Q: The target is shikimate kinase: MTHGLSIENDQKAAKVQFNAQDPHKQTIVLVGIMGAGKSSVGRRLAQELKIPFFDSDDEVEKAASMTIPEIFSKHGEEEFRRVEARVIERLLEEPRMILATGGGAFMNEATREIMQKNAITVWLNADLETLWRRVSKKGGRPLLKKENPKQVLADLLTLRKPIYALADYEVASIDGPHKTTVDAVRSALNV

The starting minibinder is: SKEKKLINKIADEAYSMGMLFLFYFDSERVMADFFKLYEKRVSKSKNLSKKGKRKLRKLLLEQYKFFRSFYDGKGGKEMIELFTKPN

Predicted starting complex, target first:
Amino acid sequence: MTHGLSIENDQKAAKVQFNAQDPHKQTIVLVGIMGAGKSSVGRRLAQELKIPFFDSDDEVEKAASMTIPEIFSKHGEEEFRRVEARVIERLLEEPRMILATGGGAFMNEATREIMQKNAITVWLNADLETLWRRVSKKGGRPLLKKENPKQVLADLLTLRKPIYALADYEVASIDGPHKTTVDAVRSALNV
Amino acid sequence: SKEKKLINKIADEAYSMGMLFLFYFDSERVMADFFKLYEKRVSKSKNLSKKGKRKLRKLLLEQYKFFRSFYDGKGGKEMIELFTKPN
């Protein structure tokens, strides 16, 4: 049994705990930066727990009847964020699911509040060196002269980590079989 | 030349938007759909020669490969075919 955040720090009152008896505490939302494995880990976790899996980006496109780039082109980022929040809120009316979110969804305060009220949020934390090893090992890096790819990734992580840290749980996302990360999530949530 | 400037402008726009989508989305499919919109724009352009279109497609494919490298998927055959077509 994982003793997570509850025993070690009584001063962290109001942290949401996984509770198999409360439908709103059985839905798991995965947040994290690109390449953290949210969709892959989420699909496998859902399979193992025998509950549905949803990807919020897919569901936004279904609701809008257009691709995300088309939404941005026609309506702009602010409208996309409003649609995204409504779609996530509707999805979380379901009692149990695994929901993988786009990397920017948790950055939006309104959307984050909806997730935190209606689900257990889990940050899949992939550190800079893990993400960079994946990129640098592929050897297909484009000949773009304007950007240092590792610095781009580092800047994104620096910007986002303080917000991802607001998730109810943090689980390391490491290179290797997705089962390792799935097992870590299951252990952290005692499911 | 005017054509070279237009090619670079479109490629710079695509790169900037690709960075935005990388920042906000964790989906190789969304990134691919974005680059498909730019290929469609290239194909419909009246301001680019056939040679210019091939050059721009090559730059866009290099950008797509860069952005794809941030995902763990192995897709991309369709995108390679799309950006290497003769027209």

A: All structures and binding effects here are computed, not measured.

Q: What happens when binder Phe23 goes to Gly and Phe34 to Leu?

A: Predicted affinity is much higher, making this the running best. Phe23 rests on target Leu156 and Leu159. Glycine gives that up, keeps the backbone hydrogen bond to target Arg160 and adds one to the backbone of target Gly104, perhaps because the main chain can approach more closely. Position 34 touches target Pro69 either way. Neither substitution can take sole credit.

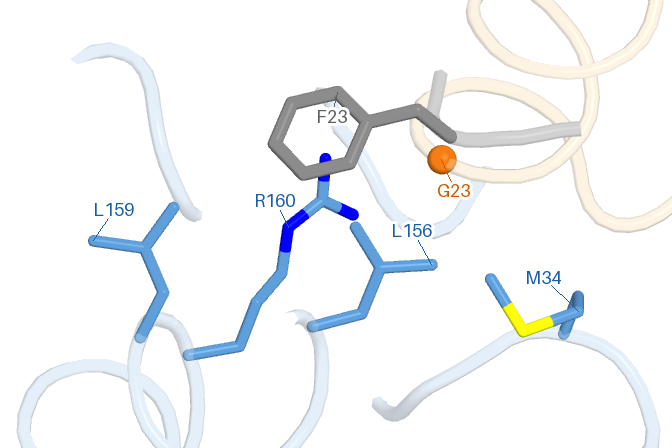
Phe23 to Gly, with the old side chain gray, the new residue orange and target Met34, Leu156, Leu159 and Arg160 blue. The close-ups each come from a single predicted structure, whose polar contacts are dashed; the text goes by what most predictions agree on, which may be fewer bonds.

Q: What about Leu20 to Val with Arg29 to His?

A: The pair is predicted to be harmful and is dropped. Valine loses leucine's contact with target Phe72. In the second helix, Arg29's salt bridges to target Asp58 and Glu61 become hydrogen bonds. A shorter, mostly neutral histidine probably suits this acidic patch less well, though either loss could matter.

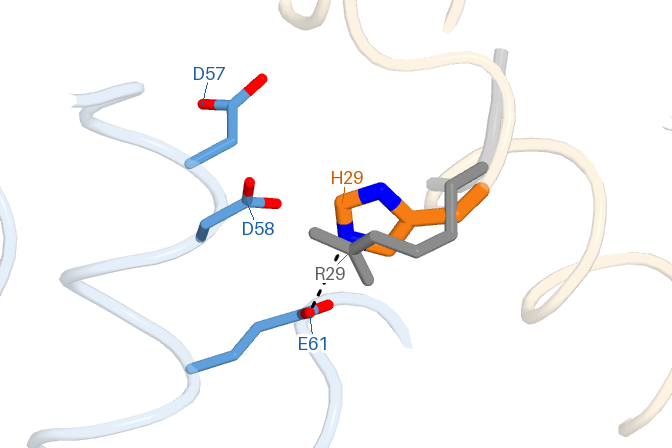
Arg29 to His, beside target Asp57, Asp58 and Glu61.

Q: And Phe21 to Val alone?

A: This variant is predicted to bind far more weakly, so Phe21 stays. Its ring reaches from the first helix to target Ile68, Pro69 and Phe72. Valine may be too small to cover that hydrophobic patch, but its modelled complex is too uncertain for contacts to be read.

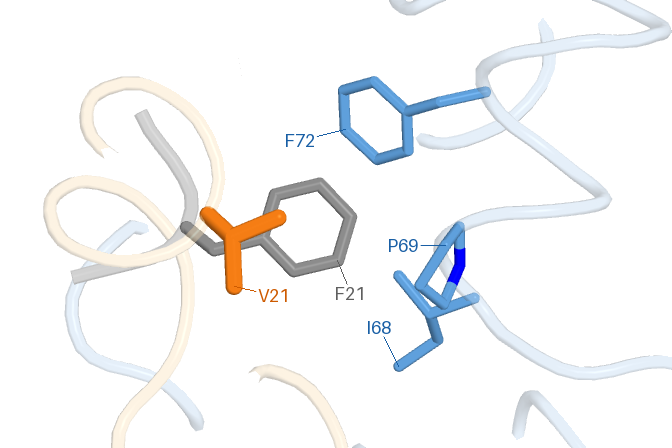
Phe21 to Val, with target Ile68, Pro69 and Phe72.

Q: How does Val30 to Ile fare?

A: Predicted affinity is higher, and Ile30 joins the running best. This second-helix position keeps its contacts with target Asp57 and Ile68 and now reaches Pro69, suggesting that the extra carbon fills a gap. Binder Tyr24 also gains a hydrogen bond to target Glu84.

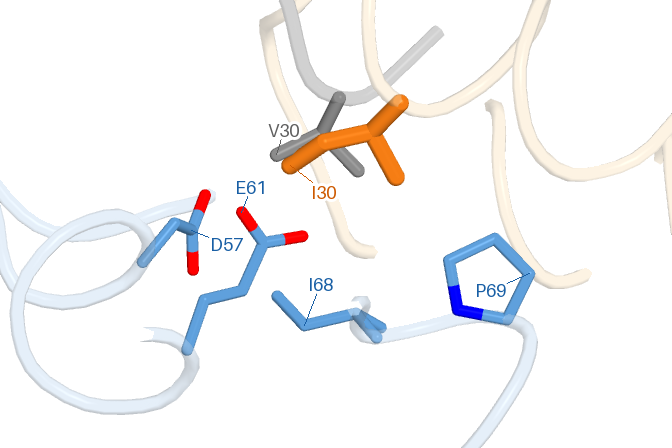
Val30 to Ile, among target Asp57, Glu61, Ile68 and Pro69.

Q: The next step pairs Leu22 to Ile with Leu34 to Met. What follows?

A: Predicted affinity is lower, so both leucines remain. Position 22 still touches target Met34, and position 34 target Pro69, while binder Met17 loses contact with target Phe72. Side-chain shape may matter, but the contacts offer no clear cause.

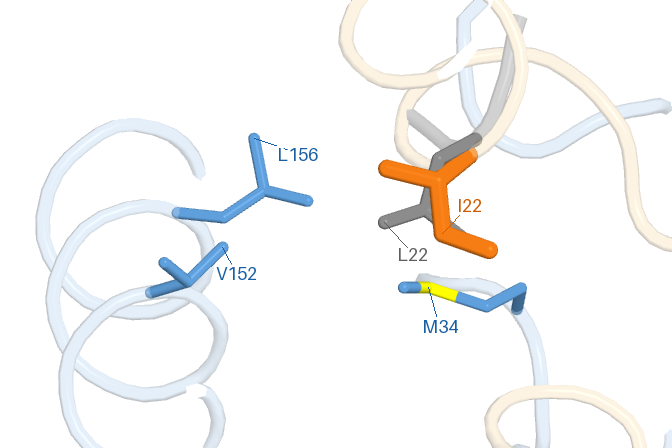
Leu22 to Ile, near target Met34, Val152 and Leu156.

Q: What do Gly75 to Val and Pro86 to Tyr do?

A: They are predicted to be harmless but bring no gain, and the running best stands. Both are loop positions without lasting target contact before or after. Binder Tyr24 trades some partners, with no evident net effect.

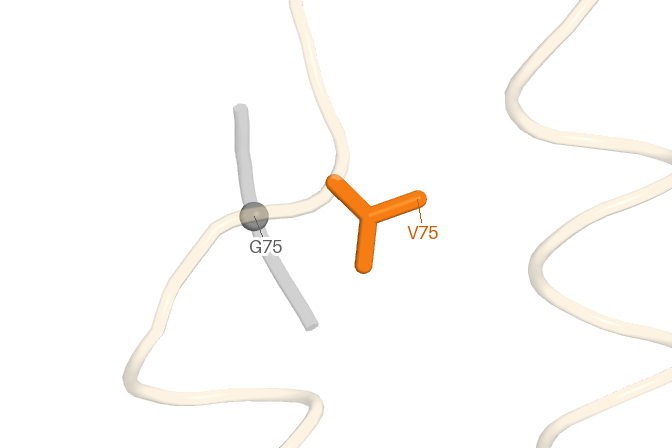
Gly75 to Val, with no target residue close enough to draw.

Q: How about Leu20 to Lys with Ile30 to Val?

A: The design is predicted to bind more weakly, and neither is kept. Leu20 lies against target Phe72 and Glu77, whereas lysine makes only a salt bridge to Glu77. Valine retains target Ile68 but loses Asp57 and Pro69. Undoing the earlier gain at position 30 could explain the decline, so lysine's own effect is unclear.

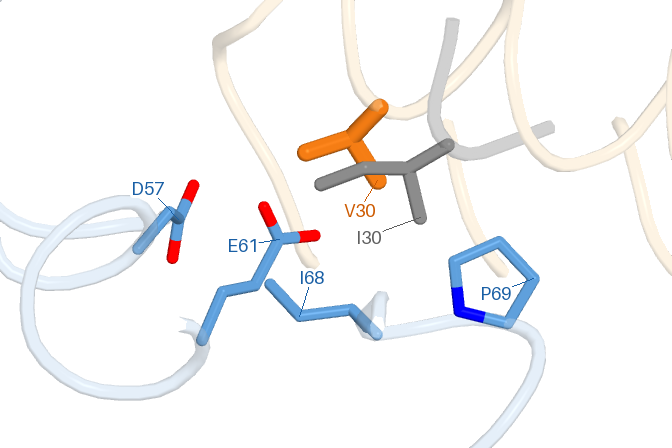
Ile30 to Val, with target Asp57, Glu61, Ile68 and Pro69.

Q: What comes of Tyr24 to Asp and Asp72 to Ile?

A: Together they are predicted to be helpful, and both enter the running best. Tyr24, at the end of the first helix, contacts target Phe80, Arg81 and Glu84. Aspartate instead forms salt bridges with target Arg81 and Arg160, keeping the backbone hydrogen bonds to Gly103 and Gly104. The two arginines plausibly outweigh repulsion from nearby target Glu77. In a binder loop, Asp72 only grazes target Lys138, while isoleucine settles against target Arg134 and may contribute too.

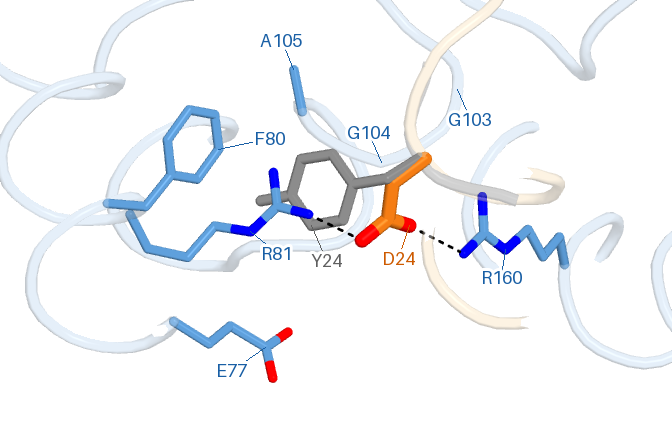
Tyr24 to Asp, amid target Glu77, Phe80, Arg81, Gly103, Gly104, Ala105 and Arg160.

Q: And Leu20 to Pro with Ile30 to His?

A: Predicted affinity is far lower, so both are discarded. Position 20 has little target contact either way, but proline may distort the first helix. Histidine keeps target Asp57 and Ile68 and hydrogen-bonds to Glu61, yet loses Pro69. Binder Asp26 also loses its hold on target Met34 and Gly103. The blame cannot be apportioned.

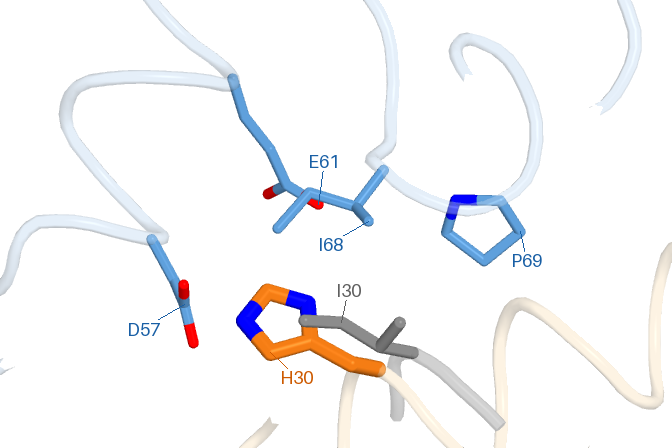
Ile30 to His, beside target Asp57, Glu61, Ile68 and Pro69.

Q: What does Phe21 to Ile give?

A: It is predicted to be very harmful, and Phe21 is retained. Where the ring spans target Ile68, Pro69 and Phe72, isoleucine merely brushes Ile68. Together with the valine result, this suggests that the patch needs a broad, flat side chain, and that being hydrophobic is not enough.

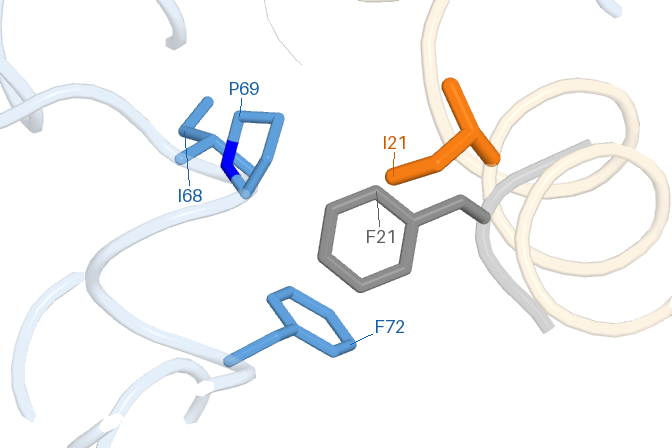
Phe21 to Ile, facing target Ile68, Pro69 and Phe72.

Q: What about Asp33 to Trp with Ile72 to Glu?

A: This step is predicted to weaken binding and is set aside. Tryptophan removes a negative charge near target Glu61, keeps Pro69 and adds Thr67, which looks favorable. Glutamate, however, only skims target Gly35, Ser40 and Arg134. Losing Ile72's packing on that arginine may be the cost, or tryptophan may fit poorly.

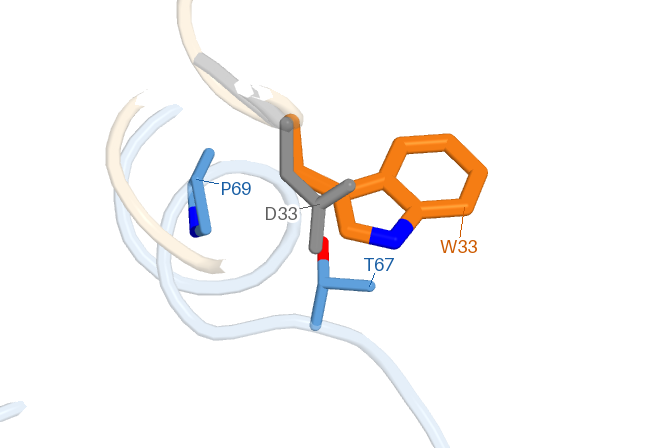
Asp33 to Trp, near target Thr67 and Pro69.

Q: How do Ser69 to Val and Phe70 to Thr fare?

A: Predicted affinity is lower, leaving the running best unchanged. Both new third-helix residues contact target Val135, which Ser69 hardly reaches, and valine adds a backbone hydrogen bond to target Ser136. These gains may not repay the loss of Phe70's ring against target Pro149 and Val152. Binder Tyr71 also parts from target Met34.

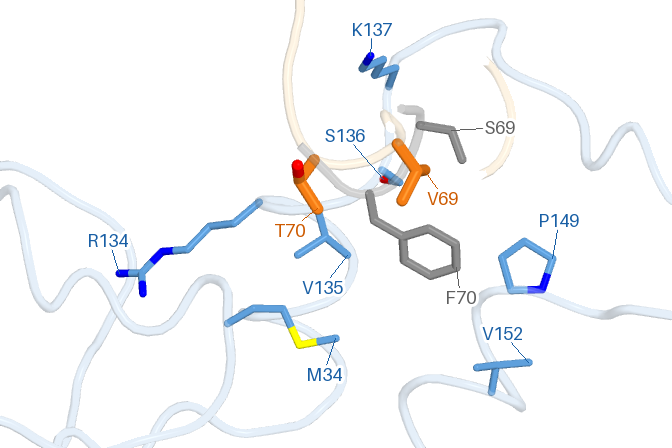
Ser69 to Val and Phe70 to Thr, with target Met34, Arg134, Val135, Ser136, Lys137, Pro149 and Val152.

Q: And Leu34 to Ile with Glu62 to Tyr?

A: The variant is predicted to bind much more weakly and is not carried forward. Position 34 still meets target Pro69, and position 62, in the third helix, still meets target Leu143. Binder Met19 loses target Val152 and binder Phe70 gains target Met34, but these shifts do not explain so large a drop.

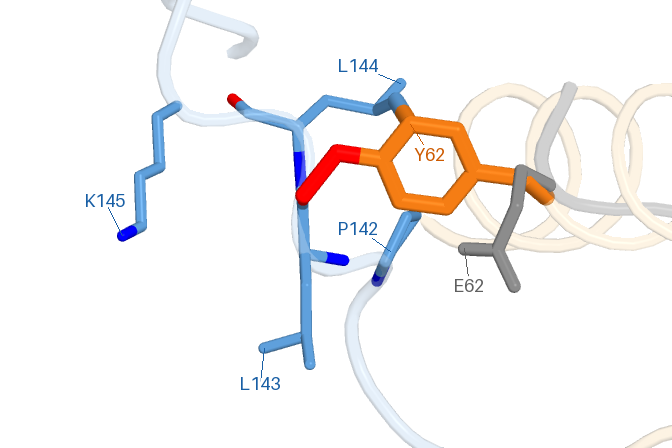
Glu62 to Tyr, alongside target Pro142, Leu143, Leu144 and Lys145.

Q: What happens with Leu34 to Phe and Leu37 to Glu?

A: The combination is predicted to be harmful, so the leucines stay. Both positions still touch target Pro69, but Leu37's packing against target Glu70 gives way to two neighboring negative charges, which probably repel. Binder Ile72 also loses target Arg134. The part played by Phe34 is unresolved.

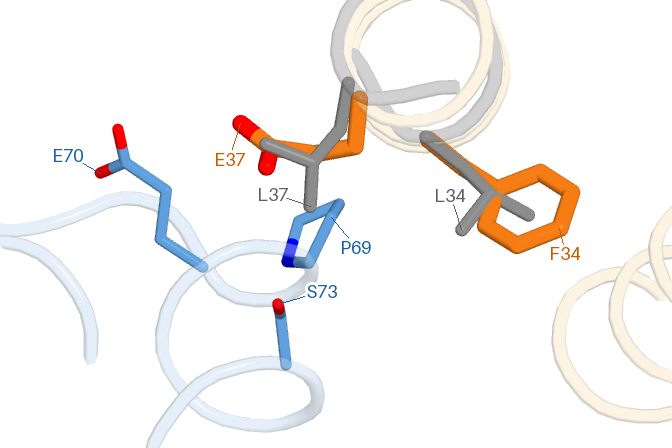
Leu37 to Glu and Leu34 to Phe, by target Pro69, Glu70 and Ser73.

Q: What about Asp24 to Thr?

A: Predicted affinity is lower, and Asp24 remains. Threonine preserves the backbone hydrogen bonds to target Gly103 and Gly104 but loses the salt bridges to Arg81 and Arg160. As a lone substitution, it supports the inference that negative charge is useful here.

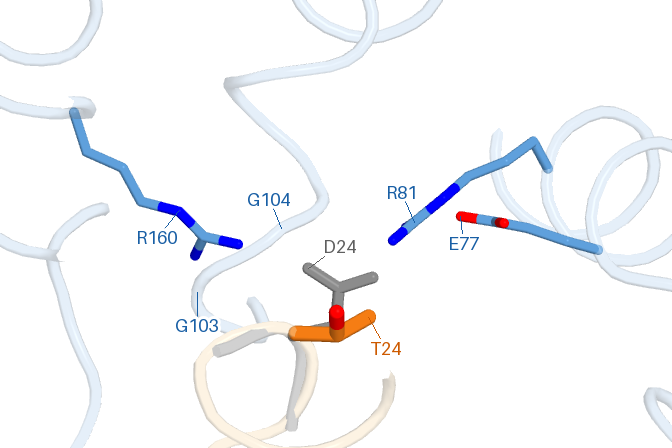
Asp24 to Thr, with target Glu77, Arg81, Gly103, Gly104 and Arg160.

Q: Which design is best overall?

A: The one combining Phe23 to Gly, Tyr24 to Asp, Val30 to Ile, Phe34 to Leu and Asp72 to Ile. It is predicted to bind far more tightly than the start, with a confidently modelled interface: SKEKKLINKIADEAYSMGMLFLGDFDSERIMADLFKLYEKRVSKSKNLSKKGKRKLRKLLLEQYKFFRSFYIGKGGKEMIELFTKPN

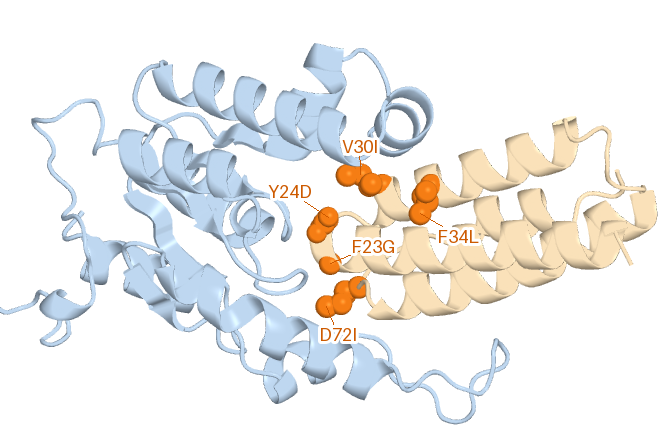
The final complex, with the target pale blue, the binder pale orange and side chains that differ from the start as orange spheres.

Q: What does this target want from a binder?

A: The predictions favor hydrophobic cover for target Ile68, Pro69 and Phe72, using an aromatic ring at binder position 21 and isoleucine at 30. They also favor aspartate at 24, pairing with target Arg81 and Arg160. Single substitutions support all three.

Paired steps give weaker support to binder Gly23, positively charged Arg29 facing the target's acidic patch, leucines at 20, 22, 34 and 37, and hydrophobic Phe70 and Ile72. Binder Phe25 adds packing and Asp26 a salt bridge to target Lys38, though neither is varied.

Above all, the predictions argue against smaller branched side chains at 21, and they also disfavor losing the charge at 24. Less certainly, they discourage proline within the first helix, a small polar residue at 70 and an acid beside target Glu70.